The target is a bacterial four-helix bundle protein, or possibly one domain of it. Its site is a largely hydrophobic helical surface, bordered by charged side chains and loops, and the binder is an antibody Fv made of VH and VL chains.

Target sequence: MKELSFGFALRVVKLCRFLEKEKKEYVLSRQLLKSGTAIGALIREAQQAESRADFIHKLSIALKEAHETEYWIDLLYQSQLIEKKGYESIKSTKNRRDNG

Starting design: VH: QVQLVQSGAEVKKPGSSVKVSCKASGGSTGDDFIHWVRQAPGQGLEWMGIILPAFGEKYYNQRFKGRVTITADESTSTAYMELSSLRSEDTAVYYCARHDLNSDDEPQLSVWGQGTLVTVSS VL: DIVMTQTPLSLSVTPGQPASISCRSSQSFLSKKRDTDVHWYLQKPGQSPQLLIYEVKSKASGVPDRFSGSGSGTDFTLKISRVEAEDVGVYYCMQDLGYPDTFGQGTKLEIK

Folding the sequences together gives this model.
Amino acid sequence: MKELSFGFALRVVKLCRFLEKEKKEYVLSRQLLKSGTAIGALIREAQQAESRADFIHKLSIALKEAHETEYWIDLLYQSQLIEKKGYESIKSTKNRRDNG
Amino acid sequence: QVQLVQSGAEVKKPGSSVKVSCKASGGSTGDDFIHWVRQAPGQGLEWMGIILPAFGEKYYNQRFKGRVTITADESTSTAYMELSSLRSEDTAVYYCARHDLNSDDEPQLSVWGQGTLVTVSS
Amino acid sequence: DIVMTQTPLSLSVTPGQPASISCRSSQSFLSKKRDTDVHWYLQKPGQSPQLLIYEVKSKASGVPDRFSGSGSGTDFTLKISRVEAEDVGVYYCMQDLGYPDTFGQGTKLEIK
Repeated sequence: MKELSFGFALRVVKLCRFLEKEKKEYVLSRQLLKSGTAIGALIREAQQAESRADFIHKLSIALKEAHETEYWIDLLYQSQLIEKKGYESIKSTKNRRDNG
Repeated sequence: QVQLVQSGAEVKKPGSSVKVSCKASGGSTGDDFIHWVRQAPGQGLEWMGIILPAFGEKYYNQRFKGRVTITADESTSTAYMELSSLRSEDTAVYYCARHDLNSDDEPQLSVWGQGTLVTVSS
Repeated sequence: DIVMTQTPLSLSVTPGQPASISCRSSQSFLSKKRDTDVHWYLQKPGQSPQLLIYEVKSKASGVPDRFSGSGSGTDFTLKISRVEAEDVGVYYCMQDLGYPDTFGQGTKLEIK
């Protein structure tokens, strides 16, 4: 399992707990949790792919989940359910794959 | 329009390694799969492997597993293919090619680099 | 590995005449998928391969109407209705249904 994708999933879990406890937001939080944690799970499935087509298929789904996760994070920020600092922090984690 | 520009030709001795670069320009390529394909002189095309730079995930043709390493640096929009333990049979033109999943107009290997000739001679 | 066998291996064609290239796979792919993953590439002299036809019959962007693809099962065909001088090169079929991806051996098209 790649450490960055699991680290992102942990940050998504923390954000979802914040939304539930501090903002009483359960609907968007559930959507974010599902899409944000699916990314790492799908990457792990792709590592066990039986063919190139299977590899592409699983990672294509992971990409769709990553775009959906970005949508939920943007929506939460634009609806003022998360602050700019938290928004930039979680966006930075998602985009930080090639920088150590 | 995305273009793929590869590094220049190389002459190598048997047993050494070569690393070929493939730089994407003219658009976002983080979500695109990058394939590597080679062509020996007078021969057909042979698929080597694939990487998704967005996640750094890669998958190799088993005949090259153990000798081929495919990497990507998303910050520079560059993919790399390294082939080790070179033999004369590895003399070929090495191509990178782009597979854009977000466009119905560019399915499969629709964008190719210009190719990099690697000559392995003793 | 799935073997893709092209015929003929070379063609010499007068401009304006038709050309036809056959590709036969060692396995049939009709059992599960609606679309067969057989594709055609052209490599012009001194150039990289370029996609012509994907999924048997779909033309890639910018490919002239004189190119068409057809086939099913194990037999696939690329046709050029009226060959032009710019069509010179080597044509490859390719499959990506089976692992690993494999290409046909190529058909060299020349102008008389």

Residues are numbered sequentially along each chain, not by an antibody scheme. All structures and binding effects described here are computed, and none is measured. Each design is compared with its parent, the best design so far.

VH Phe33, in CDR-H1, rests against target Phe55, Ile56 and Leu59. What happens when VH Phe33→Tyr adds a hydroxyl? Predicted affinity is far lower, and the complex cannot be modelled reliably. This hydrophobic patch probably offers a buried hydroxyl neither room nor a partner.

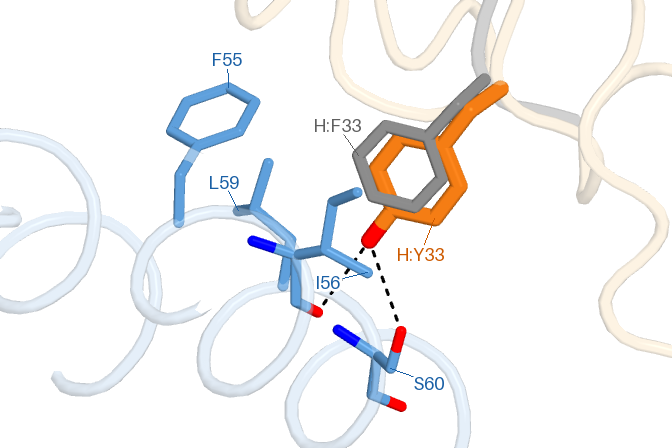
VH Phe33→Tyr, with the old side chain gray, the new one orange, and target Phe55, Ile56, Leu59 and Ser60 blue. In every panel, a dashed line is a polar contact in that particular model; a bond that most other predictions lack is treated as absent in the text.

How does the same change fare in CDR-H2, where VH Phe55→Tyr alters a ring touching target Ile39, Ile43, Ala62, Leu63 and Arg97? It is predicted to weaken binding. The new ring's placement is uncertain, but its mostly nonpolar surroundings may not repay the cost of stripping water from a hydroxyl.

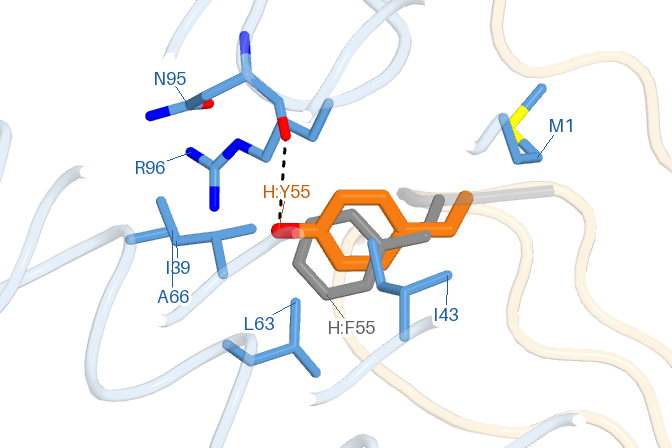
VH Phe55→Tyr among target residues including Ile39, Ile43, Leu63 and Ala66.

VH Asp31 touches target Leu63 and hydrogen-bonds to target His67. Does one more methylene, from VH Asp31→Glu, matter? Predicted affinity is higher, and this design becomes the parent. Glutamate keeps both interactions and also lies against His67, so its longer reach seems to give a closer fit.

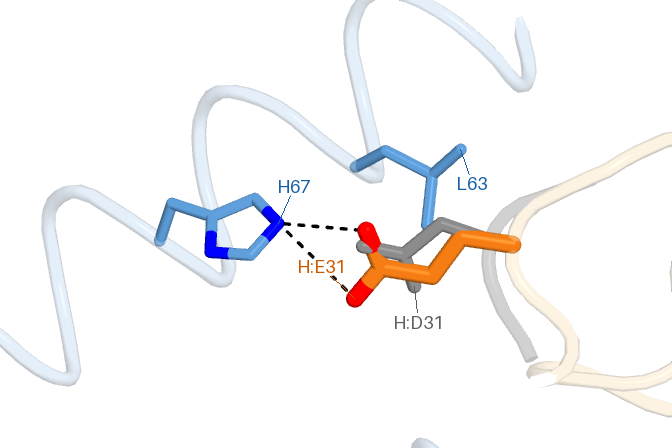
VH Asp31→Glu beside target Leu63 and His67.

What if VH Glu31→Leu offers those same two target residues a hydrophobic side chain? The edit is predicted to weaken binding sharply, and no dependable binding arrangement emerges. Both acids hydrogen-bond to target His67 while leucine cannot, which suggests that the polar interaction matters.

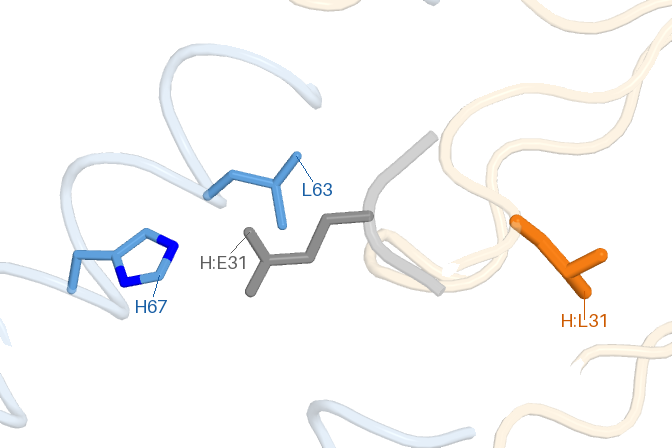
VH Glu31→Leu laid onto the parent's pose, with target Leu63 and His67.

VH Leu52 sits against target Leu59 and Leu63. How does a larger hydrophobe do, in VH Leu52→Phe? The design is inferior by the score. The ring meets the same two residues, so it may add crowding without gaining a partner.

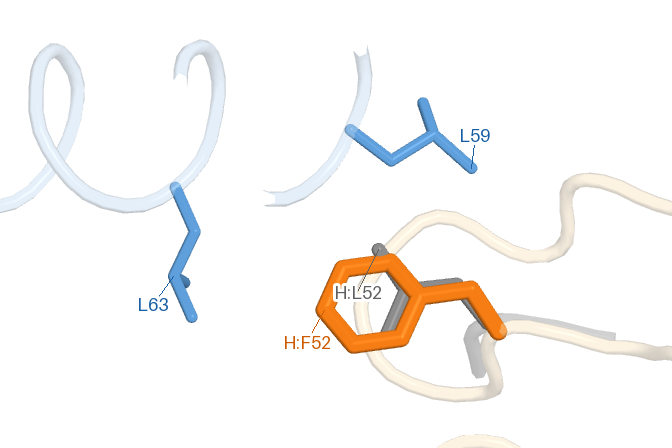
VH Leu52→Phe next to target Leu59 and Leu63.

VH Glu57 lies along target Ile43, Gln47, Phe55 and Leu59, hydrogen-bonding to Gln47. What follows from VH Glu57→Tyr? Predicted affinity is much lower, with no trustworthy structure to inspect. Plausibly the bulky ring disrupts both the hydrogen bond and the nearby packing.

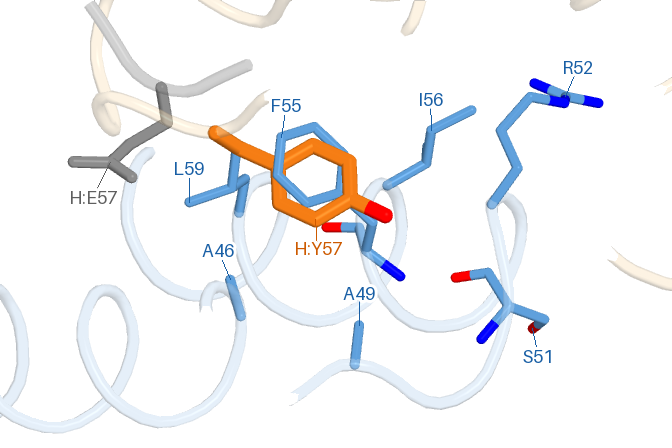
VH Glu57→Tyr laid onto the parent's pose, with target residues including Ala46, Phe55 and Leu59.

VH Gly30 has no lasting target contact, VH Ala54 makes a backbone hydrogen bond with target Asn99, and VH Gly56 only grazes target Met1 and Gly100. What does VH Gly30→Glu/Ala54→Arg/Gly56→Leu do? It is predicted to strengthen binding, and all three edits carry forward.

VH Glu30 forms a salt bridge with target Arg96. VH Arg54 touches target Leu63, pairs with Glu70 and hydrogen-bonds to Asn95, while VH Leu56 leans on target Arg96 and Asn99. Elsewhere, VH Phe55 reaches target Asn95. Matched charges and added packing at the rim probably help, though no single edit can be credited.

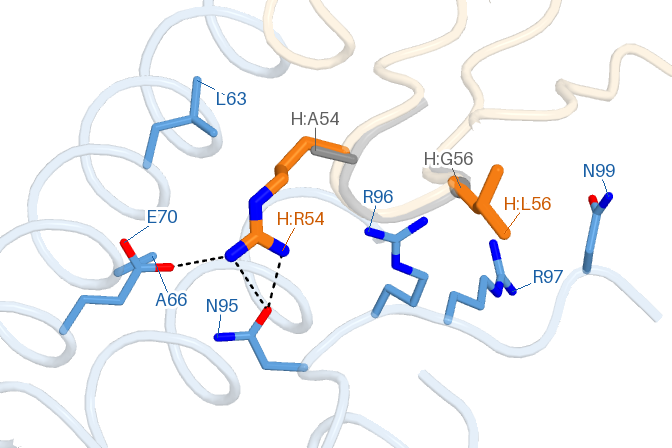
VH Ala54→Arg/Gly56→Leu with target residues including Leu63, Glu70, Asn95, Arg96 and Asn99.

VL Asp96, in CDR-L3, forms a salt bridge with target Arg52. What if VL Asp96→Thr is combined with VH Arg54→Ala/Leu56→Gln at the rim positions just described? The design is far inferior by the score. VL Thr96 still touches target Arg52 but without a charge pair, VH Ala54 loses the bonds to target Glu70 and Asn95, and VH Gln56 shifts to target Met1. A salt bridge from framework VH Glu74 to target Arg96 also disappears. Any of these losses could contribute.

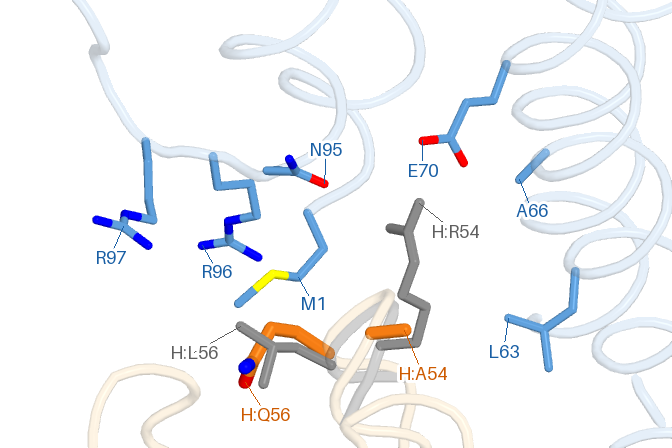
VH Arg54→Ala/Leu56→Gln with target residues including Met1, Leu63, Glu70, Asn95 and Arg96.

VH Tyr59 contacts target Ala49, Ser51, Arg52 and Phe55, and hydrogen-bonds to the backbone of the first two. What comes of removing its hydroxyl with VH Tyr59→Phe? Predicted affinity is higher, and the edit is kept. The ring retains all those neighbours without the hydrogen bonds, which perhaps never repaid the cost of burying a polar group.

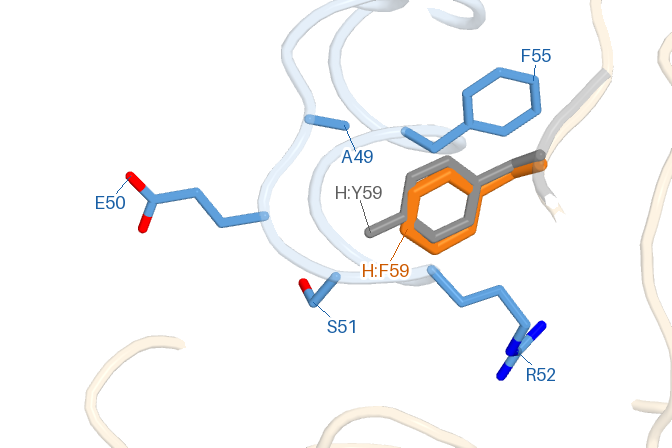
VH Tyr59→Phe against target Ala49, Glu50, Ser51, Arg52 and Phe55.

VL Leu97 just brushes target Ser51. Does making it small and polar, with VL Leu97→Ser, change anything? Predicted affinity is about the same, so the parent stays. A backbone hydrogen bond to target Ser51 appears, but seems to add little.

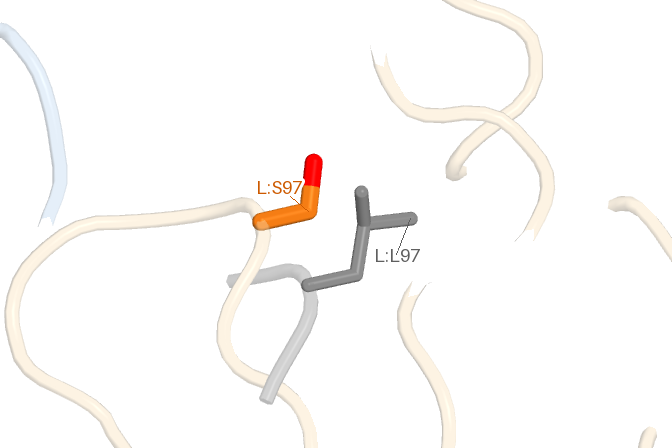
VL Leu97→Ser, with no target residue close enough to draw.

VH Ile50 touches target Arg52, Phe55 and Ile56; VH Phe55 sits among target Ile39, Ile43, Ala62, Leu63 and Asn95; and VL Asp96 pairs with target Arg52. How does VH Ile50→Gly/VH Phe55→Met/VL Asp96→Ser fare? It is predicted to weaken binding greatly, and the complex has no reliable model. Lost hydrophobic bulk is a likely cause, but the three edits cannot be separated.

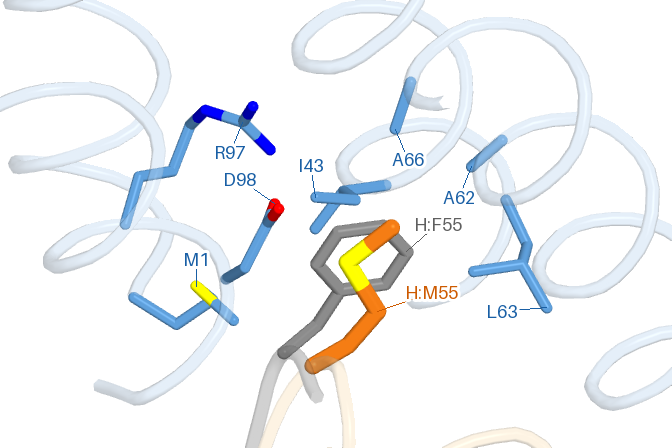
VH Phe55→Met with target residues including Ile43, Ala62, Leu63 and Ala66.

VH Glu31 engages target Leu63 and His67, VL Lys33 has no stable partner on the target, and VL Tyr99 touches target Ser51. What results from VH Glu31→Asp/VL Lys33→Gln/VL Tyr99→Phe? Predicted affinity is far lower. VL Phe99 spreads over target Ala49 through Arg52 and Phe55, yet VH Trp47 loses target Arg52 and VH Glu57 loses target Phe55. VH Asp31 keeps only its hydrogen bond with target His67, along with the Leu63 contact. Aspartate was already the poorer acid here, and a shift in the interface may add to the cost.

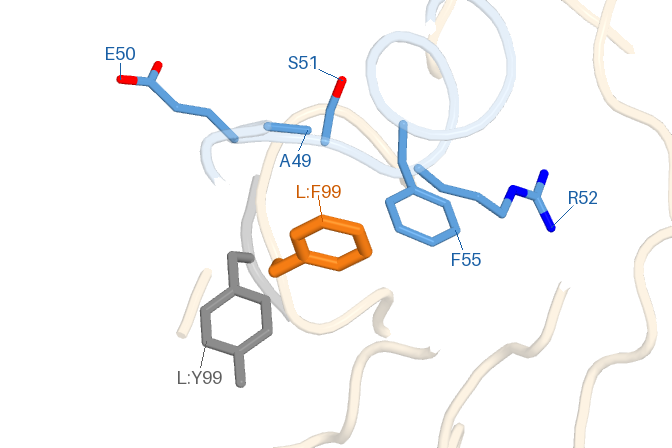
VL Tyr99→Phe, with the parent laid onto the new pose, beside target Ala49, Glu50, Ser51, Arg52 and Phe55.

VL Pro100 makes no sustained contact with the target. What is the effect of VL Pro100→Phe? The design is superior by the score and becomes the parent. Phenylalanine makes no sustained contact either, but neighbouring VL Tyr99 gains contact with target Glu50 and a backbone hydrogen bond with target Arg52, while a few contacts elsewhere fade. Replacing the rigid proline may let CDR-L3 settle differently.

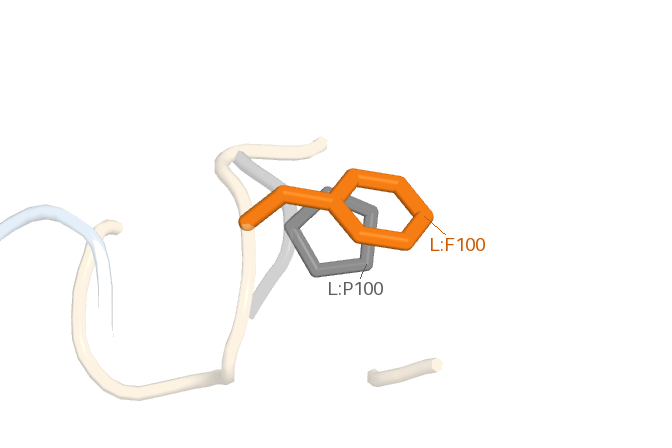
VL Pro100→Phe, with no target residue within drawing range.

What does VL Asp96→Thr do alone, given the aspartate's salt bridge to target Arg52? Predicted binding is essentially unchanged, and the parent is retained. Threonine rests against that arginine, and VL Asp101, which also pairs with it in the parent, may supply enough charge. This hints that the VH edits drove the earlier drop involving VL Thr96, although the parent has since changed.

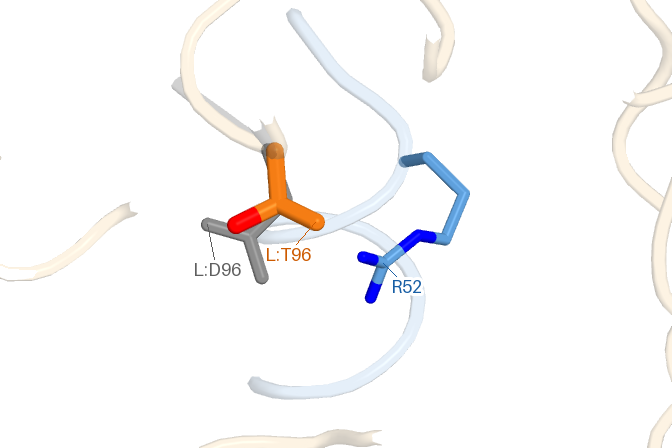
VL Asp96→Thr beside target Arg52.

VH Leu101, in CDR-H3, skims target Ser60 and Leu63. How does VH Leu101→Ser compare? It is about level by the score and is not adopted. Serine skims the same residues, suggesting that this side chain contributes little.

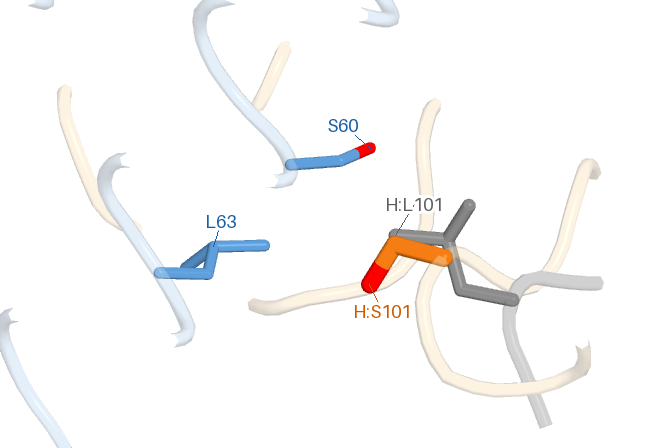
VH Leu101→Ser near target Ser60 and Leu63.

VL Asp37, in CDR-L1, has no persistent target contact. Does removing its charge with VL Asp37→Ser register? Predicted affinity hardly moves, and the parent stands. Serine also stays out of the interface, and a new contact between VH Leu56 and target Arg97 brings no evident benefit.

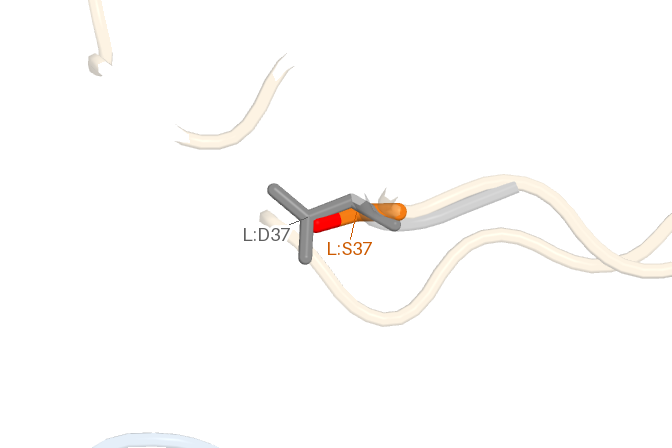
VL Asp37→Ser, with no target residue near enough to show.

The best design overall carries VH Gly30→Glu/Asp31→Glu/Ala54→Arg/Gly56→Leu/Tyr59→Phe and VL Pro100→Phe. Its predicted affinity is far higher than the starting design's, and its interface is modelled with confidence.

Final design: VH: QVQLVQSGAEVKKPGSSVKVSCKASGGSTEEDFIHWVRQAPGQGLEWMGIILPRFLEKFYNQRFKGRVTITADESTSTAYMELSSLRSEDTAVYYCARHDLNSDDEPQLSVWGQGTLVTVSS VL: DIVMTQTPLSLSVTPGQPASISCRSSQSFLSKKRDTDVHWYLQKPGQSPQLLIYEVKSKASGVPDRFSGSGSGTDFTLKISRVEAEDVGVYYCMQDLGYFDTFGQGTKLEIK

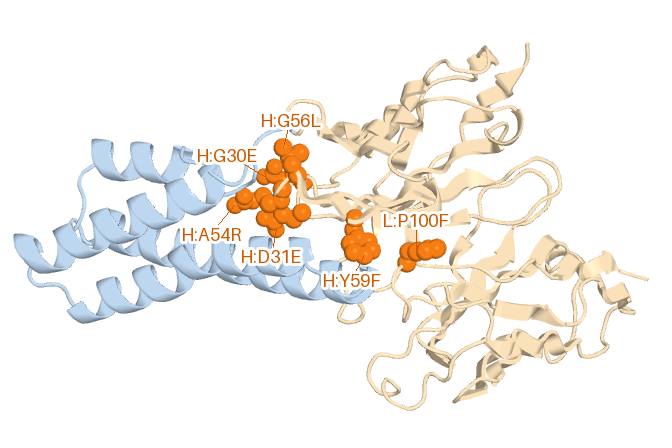
The whole final complex, with the target pale blue, the binder pale orange and side chains that differ from the start as orange spheres.

What, then, does this target want from a binder? The predictions favor a hydrophobic centre of VH Phe33, Ile50, Leu52, Phe55 and Phe59, covering target Ile39, Ile43, Phe55, Ile56, Leu59 and Leu63. Phenylalanine is preferred to tyrosine at all three aromatic positions, and leucine to phenylalanine at VH 52.

Around that centre, they favor matched polar partners: VH Glu31 for target His67, VH Glu57 for target Gln47, and, as a group, VH Glu30, Arg54 and Leu56 toward target Glu70, Asn95 and Arg96. Acidic CDR-L3 residues face target Arg52, although VL 96 tolerates threonine, and VL Phe100 appears to help indirectly. VL 37, VL 97 and VH 101 accept serine with little predicted effect.

The modelled results argue against hydroxyls on the central rings, against stripping bulk from the centre, and against trading the hydrogen-bonding glutamates for hydrophobic or aromatic side chains. They also caution against judging an edit by its new contacts alone, since gains in one place can come with losses in another.